Designing a minibinder against the toxin RelE

The target is the addiction module toxin RelE, from the Bacteroidota/Chlorobiota group.

Target sequence: MGHGRKPLYFHPSCEKDYKALSDDVQADAGYNLDLVQQGKAPEVSFGPLHSLGSGVMELRLDEDTDTYRVVYVAKFSEAVFVLDAFKKKSPTGSRFPKNITERIRQRYEQARRMNEQLSK

Starting minibinder: MSESPEEILEKLAAKARAKIDASDDPSVKARAKAKFLGDLKDEVAFLIQVYKRRNFPDTEEVKASAEALIREVEEVLR

The two are predicted to dock like this:
């Protein structure tokens, strides 16, 4: 537990969306995810999304006038999992659309089961 | 302790079948089938990724079994 740097896994359905982000957003997210892998806090804006799963967190990334979210969980013992990556459409709406929250909850449970497999 | 990959996948498939069979509405059935198949494919892809990166000795057996299950489920859900 916590021996050095945790590996990083992308949920299979998330990887395509992450790669569709601009190179600069991907680089910024990757740098901060690497800090998280080391057990360090991100250097960009971040916060918990407790209602989506214990230890679910978001990175808040900006490029020009656009804002992005990268959702991850780092609380599991074996790995950091990236669950979602998307451009936020509403700058003032605090809640994500229900379809996004439902898929994150599903992906969280899938990641939890994969963390169990990793602990074998 | 932890379930085998086969046990996880079989339980997911059985749960989905029961849910699909419980509805009489064709459009509800179709949506449930599509969602389940997508979720199952994600679970299988995730599992294979984990097994490959950890280089578990049964990785190729698990991959073959999981991919065969996907094809069986696709056939049943047609």
């Amino acid at each position: 537990m916590g021996h050095g740097r945790k590996p990083l896994y992308f949920h299979p359905s998330c990887e395509k969306d992450y790669k569709a982000l601009s190179d600069d957003v991907q680089a910024d997210a990757g740098y901060n995810l690497d800090l998280v892998q080391q057990g360090k806090a991100p250097e960009v804006s971040f916060g918990p999304l407790h209602s989506l799963g214990s230890g679910v967190m978001e990175l808040r990334l900006d490029e020009d006038t656009d804002t992005y979210r990268v959702v991850y969980v780092a609380k599991f013992s074996e790995a950091v999992f990236v669950l979602d990556a998307f451009k936020k459409k509403s700058p003032t709406g605090s809640r994500f659309p229900k379809n996004i929250t439902e898929r994150i909850r599903q992906r969280y449970e899938q990641a939890r089961r994969m963390n169990e497999q990793l602990s074998k | 302790m932890s379930e085998s990959p086969e046990e996880i996948l079989e339980k997911l498939a059985a749960k989905a079948r029961a849910k699909i069979d419980a509805s009489d509405d064709p459009s509800v059935k179709a949506r449930a089938k599509a969602k389940f198949l997508g979720d199952l494919k994600d679970e299988v892809a995730f599992l294979i990724q984990v097994y490959k990166r950890r280089n578990f000795p049964d990785t190729e057996e698990v991959k073959a079994s999981a991919e065969a299950l996907i094809r069986e489920v696709e056939e049943v859900l047609r």

All structures and binding effects described here are computed predictions, and none has been measured.

Trial 1 changes the binder's glutamate 43 to glutamine and arginine 54 to lysine, both in its second helix. Glu43 forms a salt bridge with the target's Arg113 and rests against Met114, while Arg54 lies against target Leu118 and hydrogen-bonds to its backbone. The variant ranks far lower than the start and has no reliable bound structure. Glutamine removes a charge and lysine offers fewer hydrogen-bonding options, but their effects cannot be separated here.

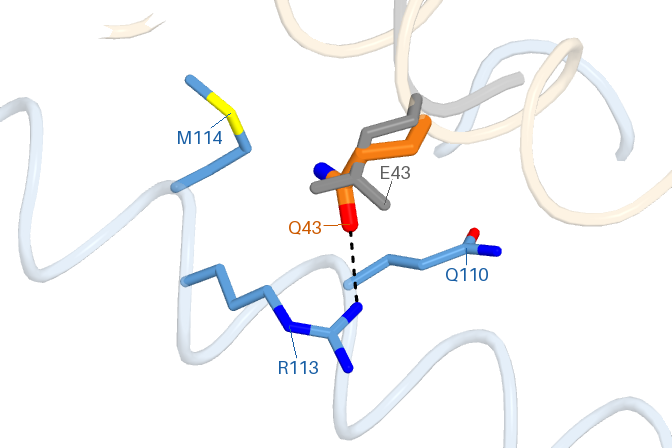
Glutamate 43 to glutamine near target Gln110, Arg113 and Met114, with the old side chain gray, the new one orange and target residues blue. Dashes in these pictures mark polar contacts in a single prediction; some don't hold up in repeat predictions, and the text doesn't count them.

Trial 2 changes serine 2 to asparagine, glutamate 43 to alanine, leucine 47 to lysine and tyrosine 51 to glutamine. Besides the Glu43 salt bridge, this involves Ser2, which grazes target Glu116 and Lys120; Leu47, which covers target Met114 and Gln117; and Tyr51, which hydrogen-bonds to Gln117 and Lys120. The set is predicted to be very harmful, leaving the binder's placement uncertain. A charged lysine probably suits the greasy Met114 poorly.

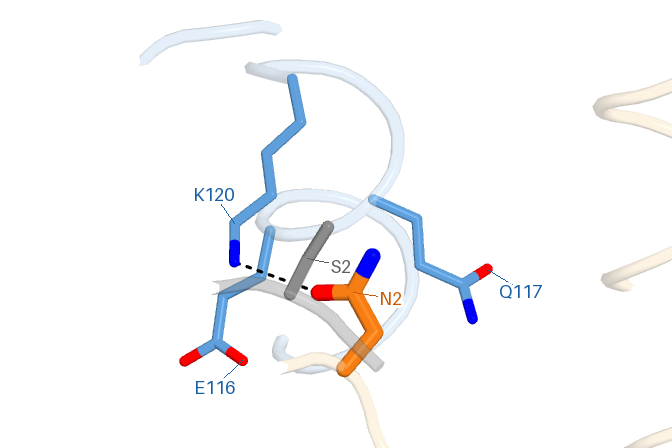
Serine 2 to asparagine, with target Glu116, Gln117 and Lys120.

Trial 3 changes glutamate 3 to aspartate, isoleucine 8 to phenylalanine, glutamate 43 to arginine and arginine 54 to lysine. Glu3 makes a backbone hydrogen bond with target Gln117, Ile8 brushes target Arg113 and Gln117, and the other two hold Arg113 and Leu118 as before. This design underperforms badly in silico, with no dependable pose. Repulsion between the new Arg43 and target Arg113 may contribute.

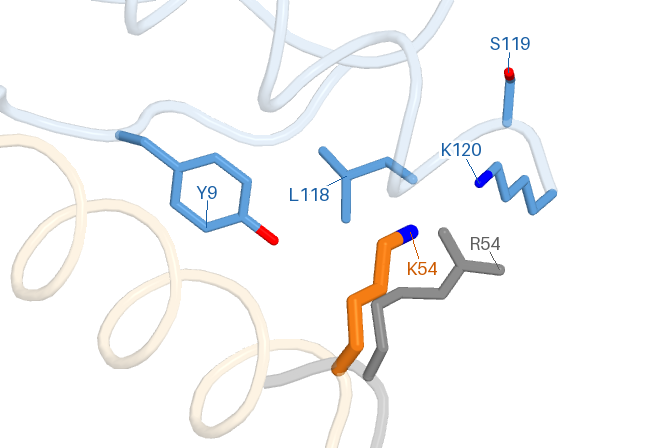
Arginine 54 to lysine, with target Tyr9, Leu118, Ser119 and Lys120.

Trial 4 changes aspartate 42 to glutamate and glutamine 49 to tyrosine. Asp42 touches target His11 and hydrogen-bonds to Ser13; Gln49 lies against target Tyr9. The pair ranks far lower. Glu42 bonds to target Ser13 and Gln106, and Tyr49 keeps Tyr9 while bonding to the Phe10 backbone. However, binder Asp39 loses target Gln106 and Gln110, and Glu43 leaves Met114. The bulky tyrosine may shift the helix, trading old contacts for new.

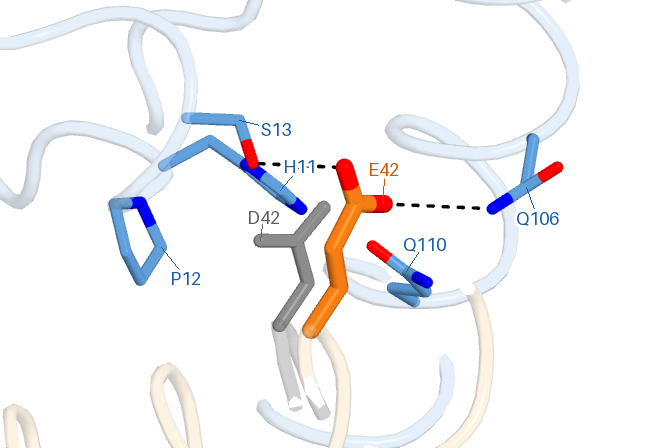
Aspartate 42 to glutamate, with target His11, Ser13, Gln106 and Gln110.

Trial 5 changes glutamate 43 to aspartate, phenylalanine 46 to tyrosine, valine 50 to tyrosine and tyrosine 51 to aspartate. Phe46 sits centrally among target His11, Pro12, Phe81, Gln110, Ala111 and Met114, and Val50 meets target Tyr9, Met114 and Leu118. Glu43 and Tyr51 supply the polar links already described. The prediction is strongly harmful, and no trustworthy complex emerges. The tyrosines likely add bulk and hydroxyl groups where the target offers little room.

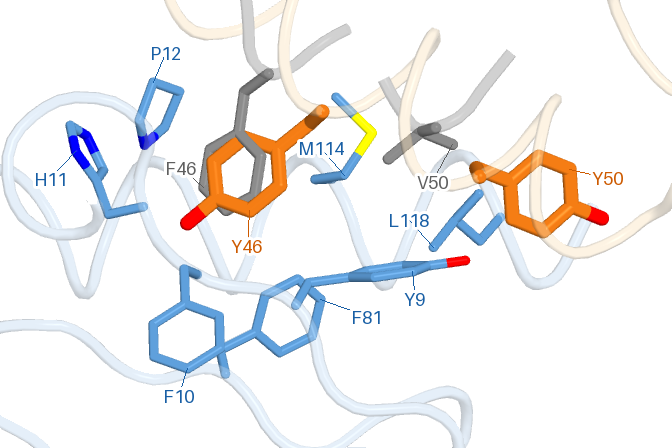
Phenylalanine 46 to tyrosine and valine 50 to tyrosine, with target Tyr9, Pro12, Phe81, Met114 and Leu118.

Trial 6 changes aspartate 42 to glutamate, glutamate 43 to glutamine, phenylalanine 46 to leucine and leucine 47 to phenylalanine. In that order, the old residues engage the target's His11 and Ser13, its Arg113 and Met114, the central pocket, and Met114 and Gln117. The variant ranks higher and becomes the running best, with all four changes carried forward.

The longer Glu42 keeps His11 and Ser13 and adds hydrogen bonds to target Gln106 and Gln110. Gln43 bonds to target Arg113 and the Gln110 backbone, so a salt bridge is not essential here. Leu46 fits against Pro12, Gln110 and Met114, while Phe47 covers Met114 and Gln117. Binder Pro5 and Ile8 also settle against Gln117. Moving the ring out of the pocket may seat the helix better for hydrogen bonding. Glu42 and Gln43 each appeared in a losing variant, so context seems to matter, and no single change can claim the gain.

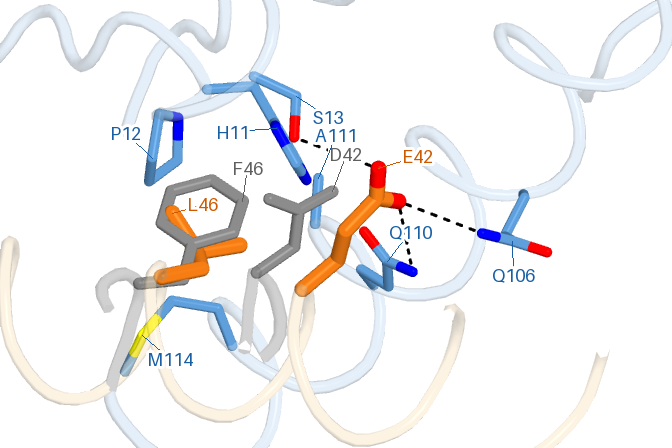
Phenylalanine 46 to leucine and aspartate 42 to glutamate, with target His11, Pro12, Ser13, Gln106, Gln110 and Met114.

Trial 7 changes tyrosine 51 to phenylalanine and arginine 54 to lysine. In the running best, Tyr51 lies over target Met114 and Gln117 and hydrogen-bonds to the latter, while Arg54 bonds to target Tyr9. The result ranks far lower. Phe51 keeps the packing but lacks the bonding hydroxyl, and Lys54 touches target Leu118 without bonding to Tyr9. Binder Asp39 also loses polar links to target Gln110 and Arg113. Conservative changes can apparently be costly when they remove hydrogen bonds.

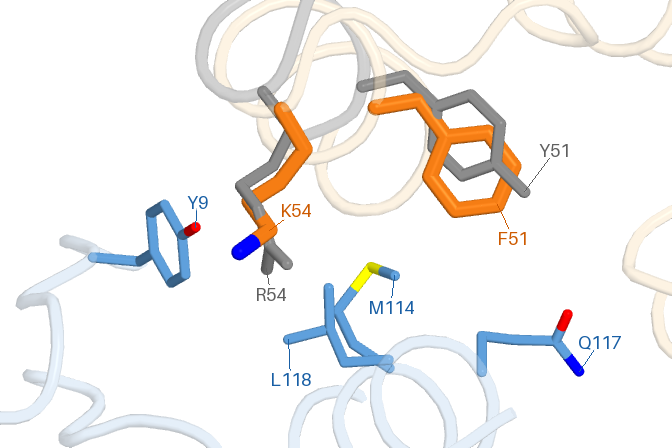
Tyrosine 51 to phenylalanine and arginine 54 to lysine, with target Tyr9, Met114, Gln117 and Leu118.

Trial 8 changes proline 5 to serine, glutamate 42 to leucine, glutamine 43 to tyrosine and leucine 46 to tryptophan. Pro5 leans on target Gln117, Glu42 and Gln43 bond around target Gln110, and Leu46 occupies the pocket. In silico the variant underperforms severely and cannot be placed with confidence. Leucine cannot replace glutamate's hydrogen bonds, and tryptophan is probably too large for the pocket.

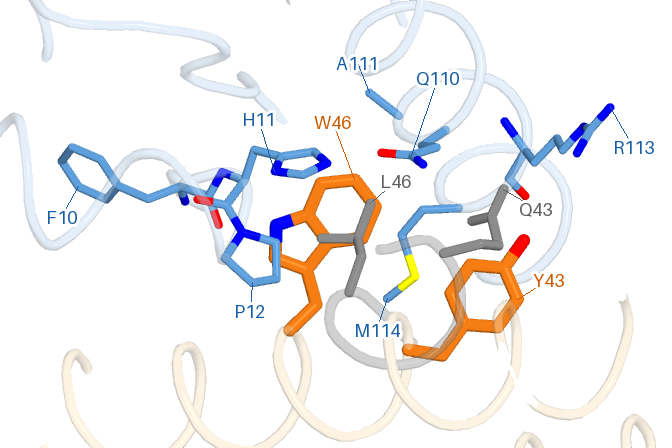
Leucine 46 to tryptophan and glutamine 43 to tyrosine, with target Pro12, Gln110, Arg113 and Met114.

Trial 9 changes glutamine 49 to histidine and asparagine 55 to lysine. Gln49 now bonds to the backbone of target Phe10 and touches Pro12, whereas Asn55, in a loop, makes no lasting contact. The pair is predicted to be harmless, ranking about level, and is not kept. His49 reproduces both interactions, probably because its ring can also donate a hydrogen bond, and Lys55 stays uninvolved.

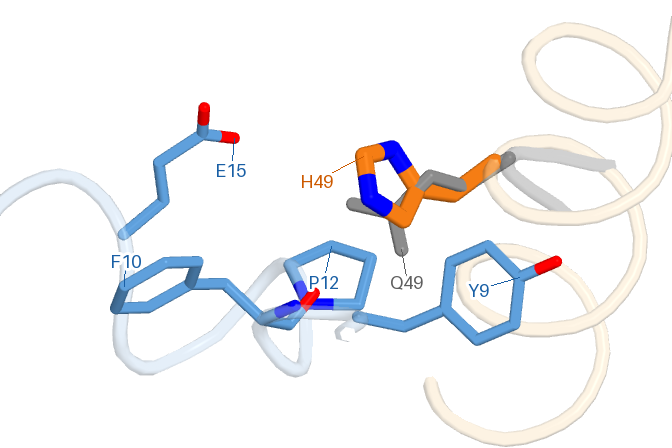
Glutamine 49 to histidine, with target Tyr9, Phe10, Pro12 and Glu15.

Trial 10 changes methionine 1 to tyrosine and proline 5 to threonine. Met1 only skims target Lys120, and Pro5, in the first helix, rests on target Gln117. The design ranks far lower, with no well-defined binding position. Proline's rigid ring may help start that helix and present it to the target, though such light contacts hardly explain the size of the drop.

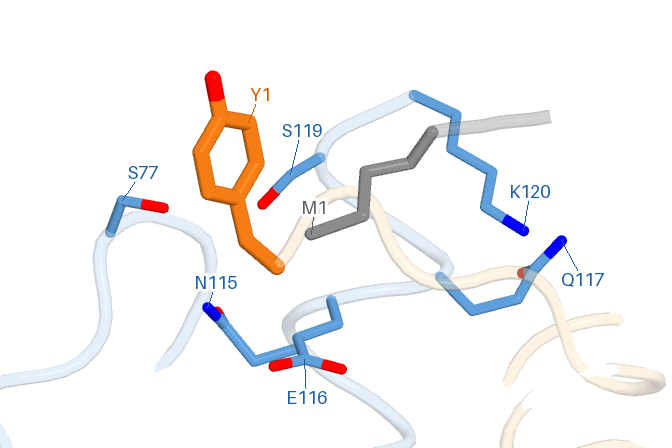
Methionine 1 to tyrosine, laid onto the earlier design's pose, with target Glu116, Gln117 and Lys120.

Trial 11 changes glutamate 3 to arginine, leucine 12 to arginine, aspartate 39 to glutamate and arginine 53 to glutamate. Glu3 grazes target Gln117, Leu12 touches target Arg113, and Arg53 lies along target Tyr9. Asp39 contacts target Gln106, hydrogen-bonds to Gln110 and pairs with Arg113. These changes are predicted to be very harmful, and the complex is poorly determined. Arg12 would bring positive charge beside Arg113, a plausible source of repulsion.

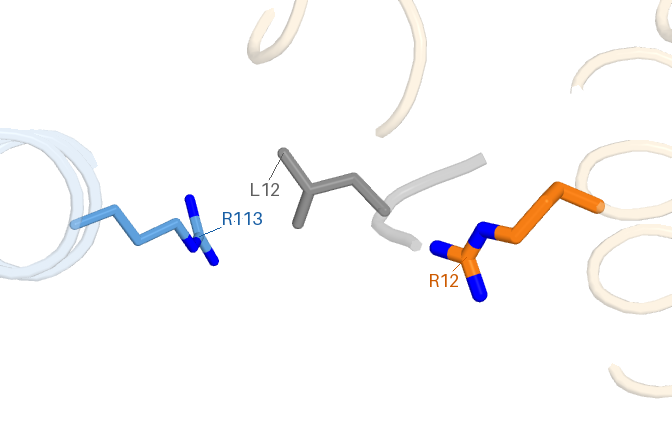
Leucine 12 to arginine, laid onto the earlier design's pose, with target Arg113.

Trial 12 changes glutamine 43 to arginine and leucine 46 to lysine. Gln43 bonds to target Gln110 and Arg113, and Leu46 nestles between target Pro12, Gln110 and Met114. The variant falls far lower in the ranking and lacks a credible pose. Both changes add positive charge near Arg113, and lysine would likely have to bury its charge in a largely nonpolar pocket.

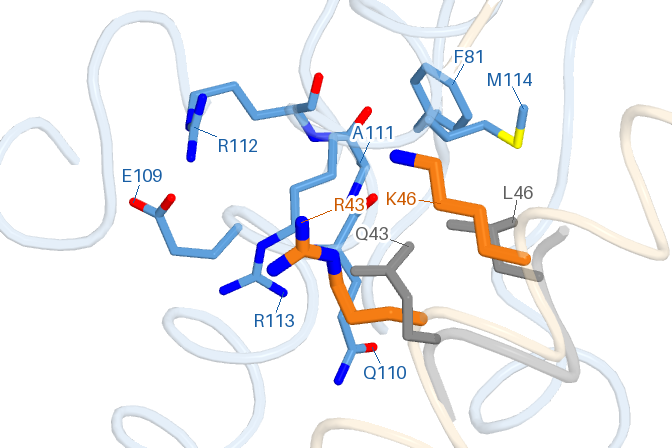
Leucine 46 to lysine and glutamine 43 to arginine, laid onto the earlier design's pose, with target Gln110, Arg113 and Met114.

Trial 13 changes leucine 46 to glutamine and phenylalanine 47 to glutamine. Both old side chains cover target Met114, with Phe47 extending to Gln117. This pair underperforms greatly in silico, giving no firm bound arrangement. Since no charge is added, the likely cause is the replacement of hydrophobic surface by amides that prefer water.

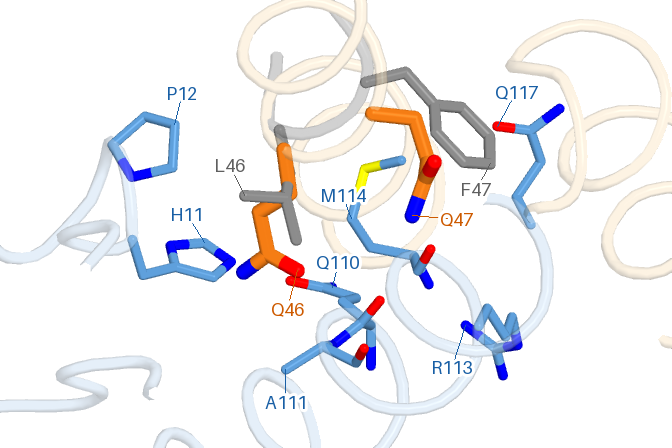
Leucine 46 to glutamine and phenylalanine 47 to glutamine, laid onto the earlier design's pose, with target Pro12, Met114 and Gln117.

Trial 14 changes methionine 1 to aspartate, isoleucine 8 to phenylalanine, glutamate 42 to asparagine and glutamine 49 to methionine. Met1 is peripheral, Ile8 meets target Arg113 and Gln117, Glu42 bonds to target Ser13, Gln106 and Gln110, and Gln49 bonds to the target's Phe10 backbone. The set ranks far lower, its placement unresolved. Asparagine may be too short to span glutamate's partners, and methionine cannot replace glutamine's bond.

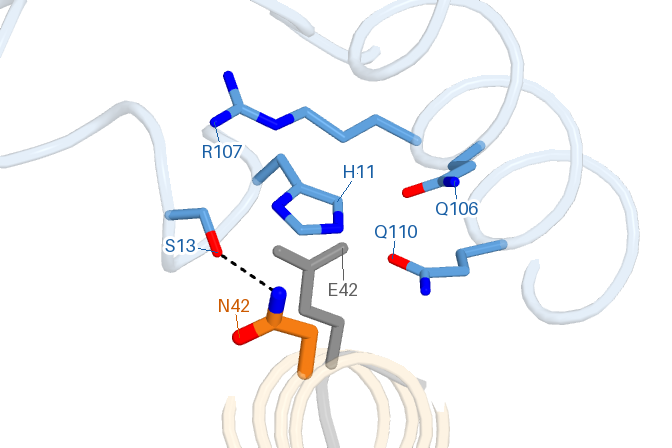
Glutamate 42 to asparagine, with target His11, Ser13, Gln106 and Gln110.

Trial 15 changes aspartate 39 to glutamate, glutamate 42 to glutamine, leucine 46 to proline and phenylalanine 47 to methionine. The two acids engage target Gln106 and Gln110, and the other two residues flank target Met114. The combination is predicted to be highly harmful, with no convincing complex. Proline in mid-helix disrupts backbone hydrogen bonding, which could mask any effect of the milder changes.

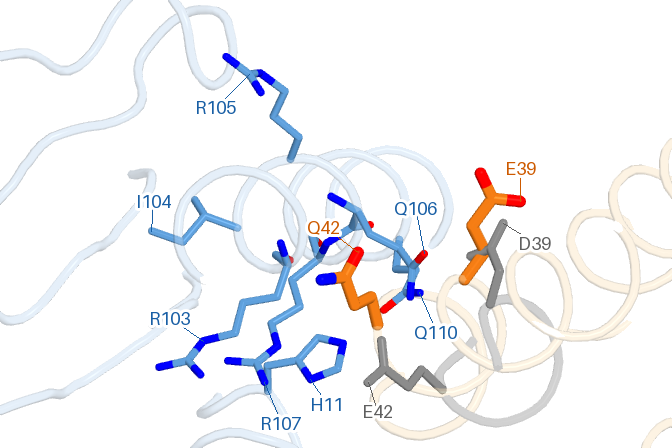
Glutamate 42 to glutamine and aspartate 39 to glutamate, laid onto the earlier design's pose, with target His11, Gln106 and Gln110.

Trial 16 changes aspartate 39 to asparagine, glutamate 42 to serine, tyrosine 51 to leucine and arginine 53 to tyrosine. Asp39 and Glu42 bond to target Gln110 and its neighbors, Tyr51 bonds to target Gln117, and Arg53 touches target Tyr9. The design underperforms by a wide margin in silico, and its pose is unreliable. Polar links are probably lost at both ends of the binding helix.

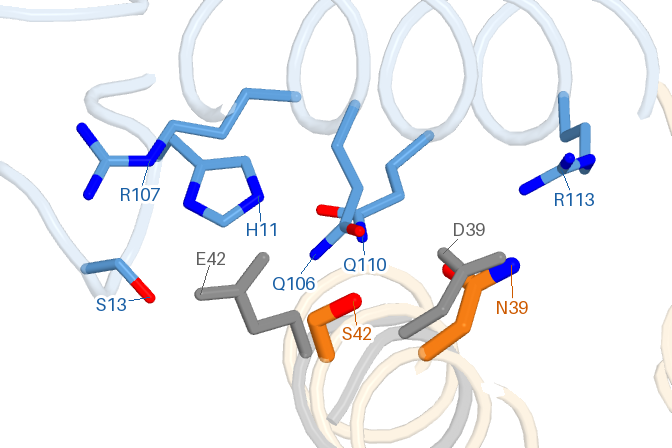
Glutamate 42 to serine and aspartate 39 to asparagine, laid onto the earlier design's pose, with target Ser13, Gln106, Gln110 and Arg113.

Trial 17 changes valine 76 to glutamate and leucine 77 to phenylalanine. Both lie at the end of the third helix, without persistent target contact. The pair is predicted to be helpful and is carried into the new running best. Neither new residue engages the target, so contacts do not explain the gain. An effect on the binder's own fold is possible.

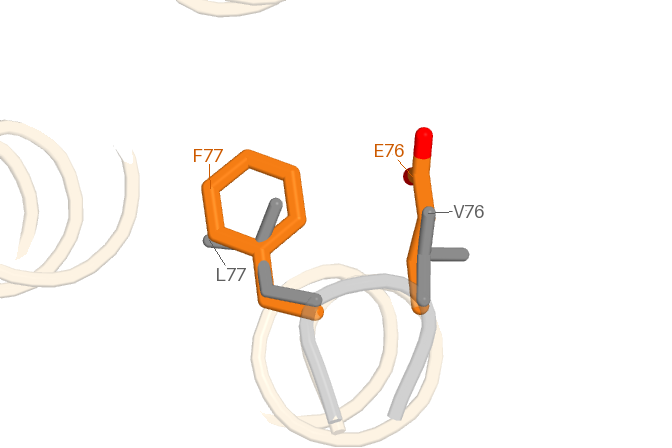
Valine 76 to glutamate and leucine 77 to phenylalanine, with no target residue close enough to draw.

Trial 18 changes methionine 1 to tryptophan and aspartate 39 to valine. Met1 now has no stable contact, while Asp39 touches target Gln106 and makes a backbone hydrogen bond with Gln110. The variant ranks far lower and finds no settled position on the target. Valine is nonpolar and a mediocre helix former, so it may fit this polar edge poorly, though tryptophan could share the blame.

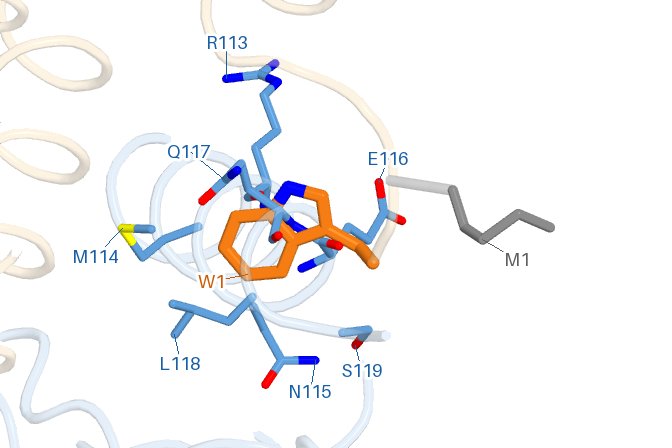
Methionine 1 to tryptophan, laid onto the earlier design's pose, with target Glu116, Gln117 and Leu118.

Trial 19 changes proline 5 to alanine and aspartate 39 to alanine. Pro5 rests on target Gln117, and Asp39 sits by target Gln106 and Gln110. The changes are predicted to be very harmful. The binder adopts a different pose, with Ala39 against target Ala27 and Ala5 out of regular contact. One or both old residues may help specify where the binder sits.

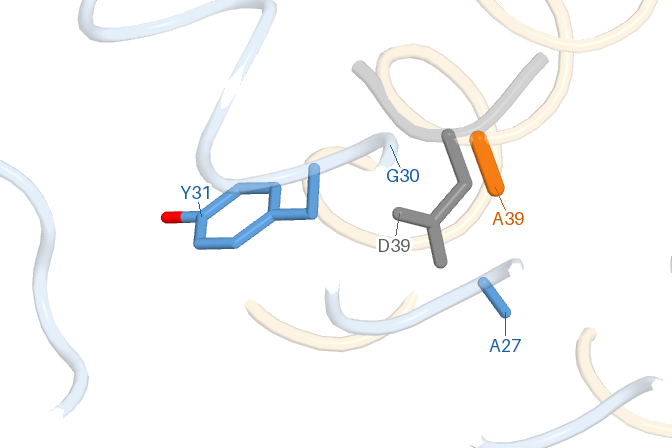
Aspartate 39 to alanine, with the old binder laid onto the new pose, beside target Ala27, Gly30 and Tyr31.

The best design overall comes from trial 17. It carries Glu42, Gln43, Leu46, Phe47, Glu76 and Phe77, ranks far higher than the start, and has a confidently predicted interface.

Final sequence: MSESPEEILEKLAAKARAKIDASDDPSVKARAKAKFLGDLKEQVALFIQVYKRRNFPDTEEVKASAEALIREVEEEFR

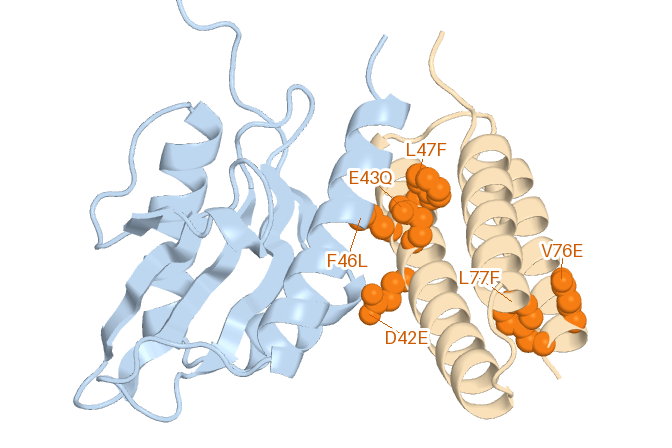
The whole final complex, with the target pale blue, the binder pale orange and side chains that differ from the start as orange spheres.

Against this target, the predictions favor a helix with a hydrophobic center and polar ends. Binder Leu46, Phe47 and Val50 surround target Met114, with a medium-sized side chain at 46 and a ring at 47. At one end, they favor aspartate at 39, a long acid at 42 and a neutral amide at 43, facing target Ser13, Gln106, Gln110 and Arg113. At the other, they favor a hydrogen-bond donor such as glutamine or histidine at 49 for the target's Phe10 backbone, tyrosine at 51 for Gln117, and arginine at 54 for Tyr9. Binder Pro5, Ile8 and Leu12 add nonpolar support along target Arg113 and Gln117.

The predictions disfavor positive charge near target Arg113, polar or oversized side chains in the hydrophobic center, proline within the binding helix, and removal of the flanking hydrogen bonds. Because every trial combines changes, these preferences are inferences about groups of residues rather than proven rules for single positions.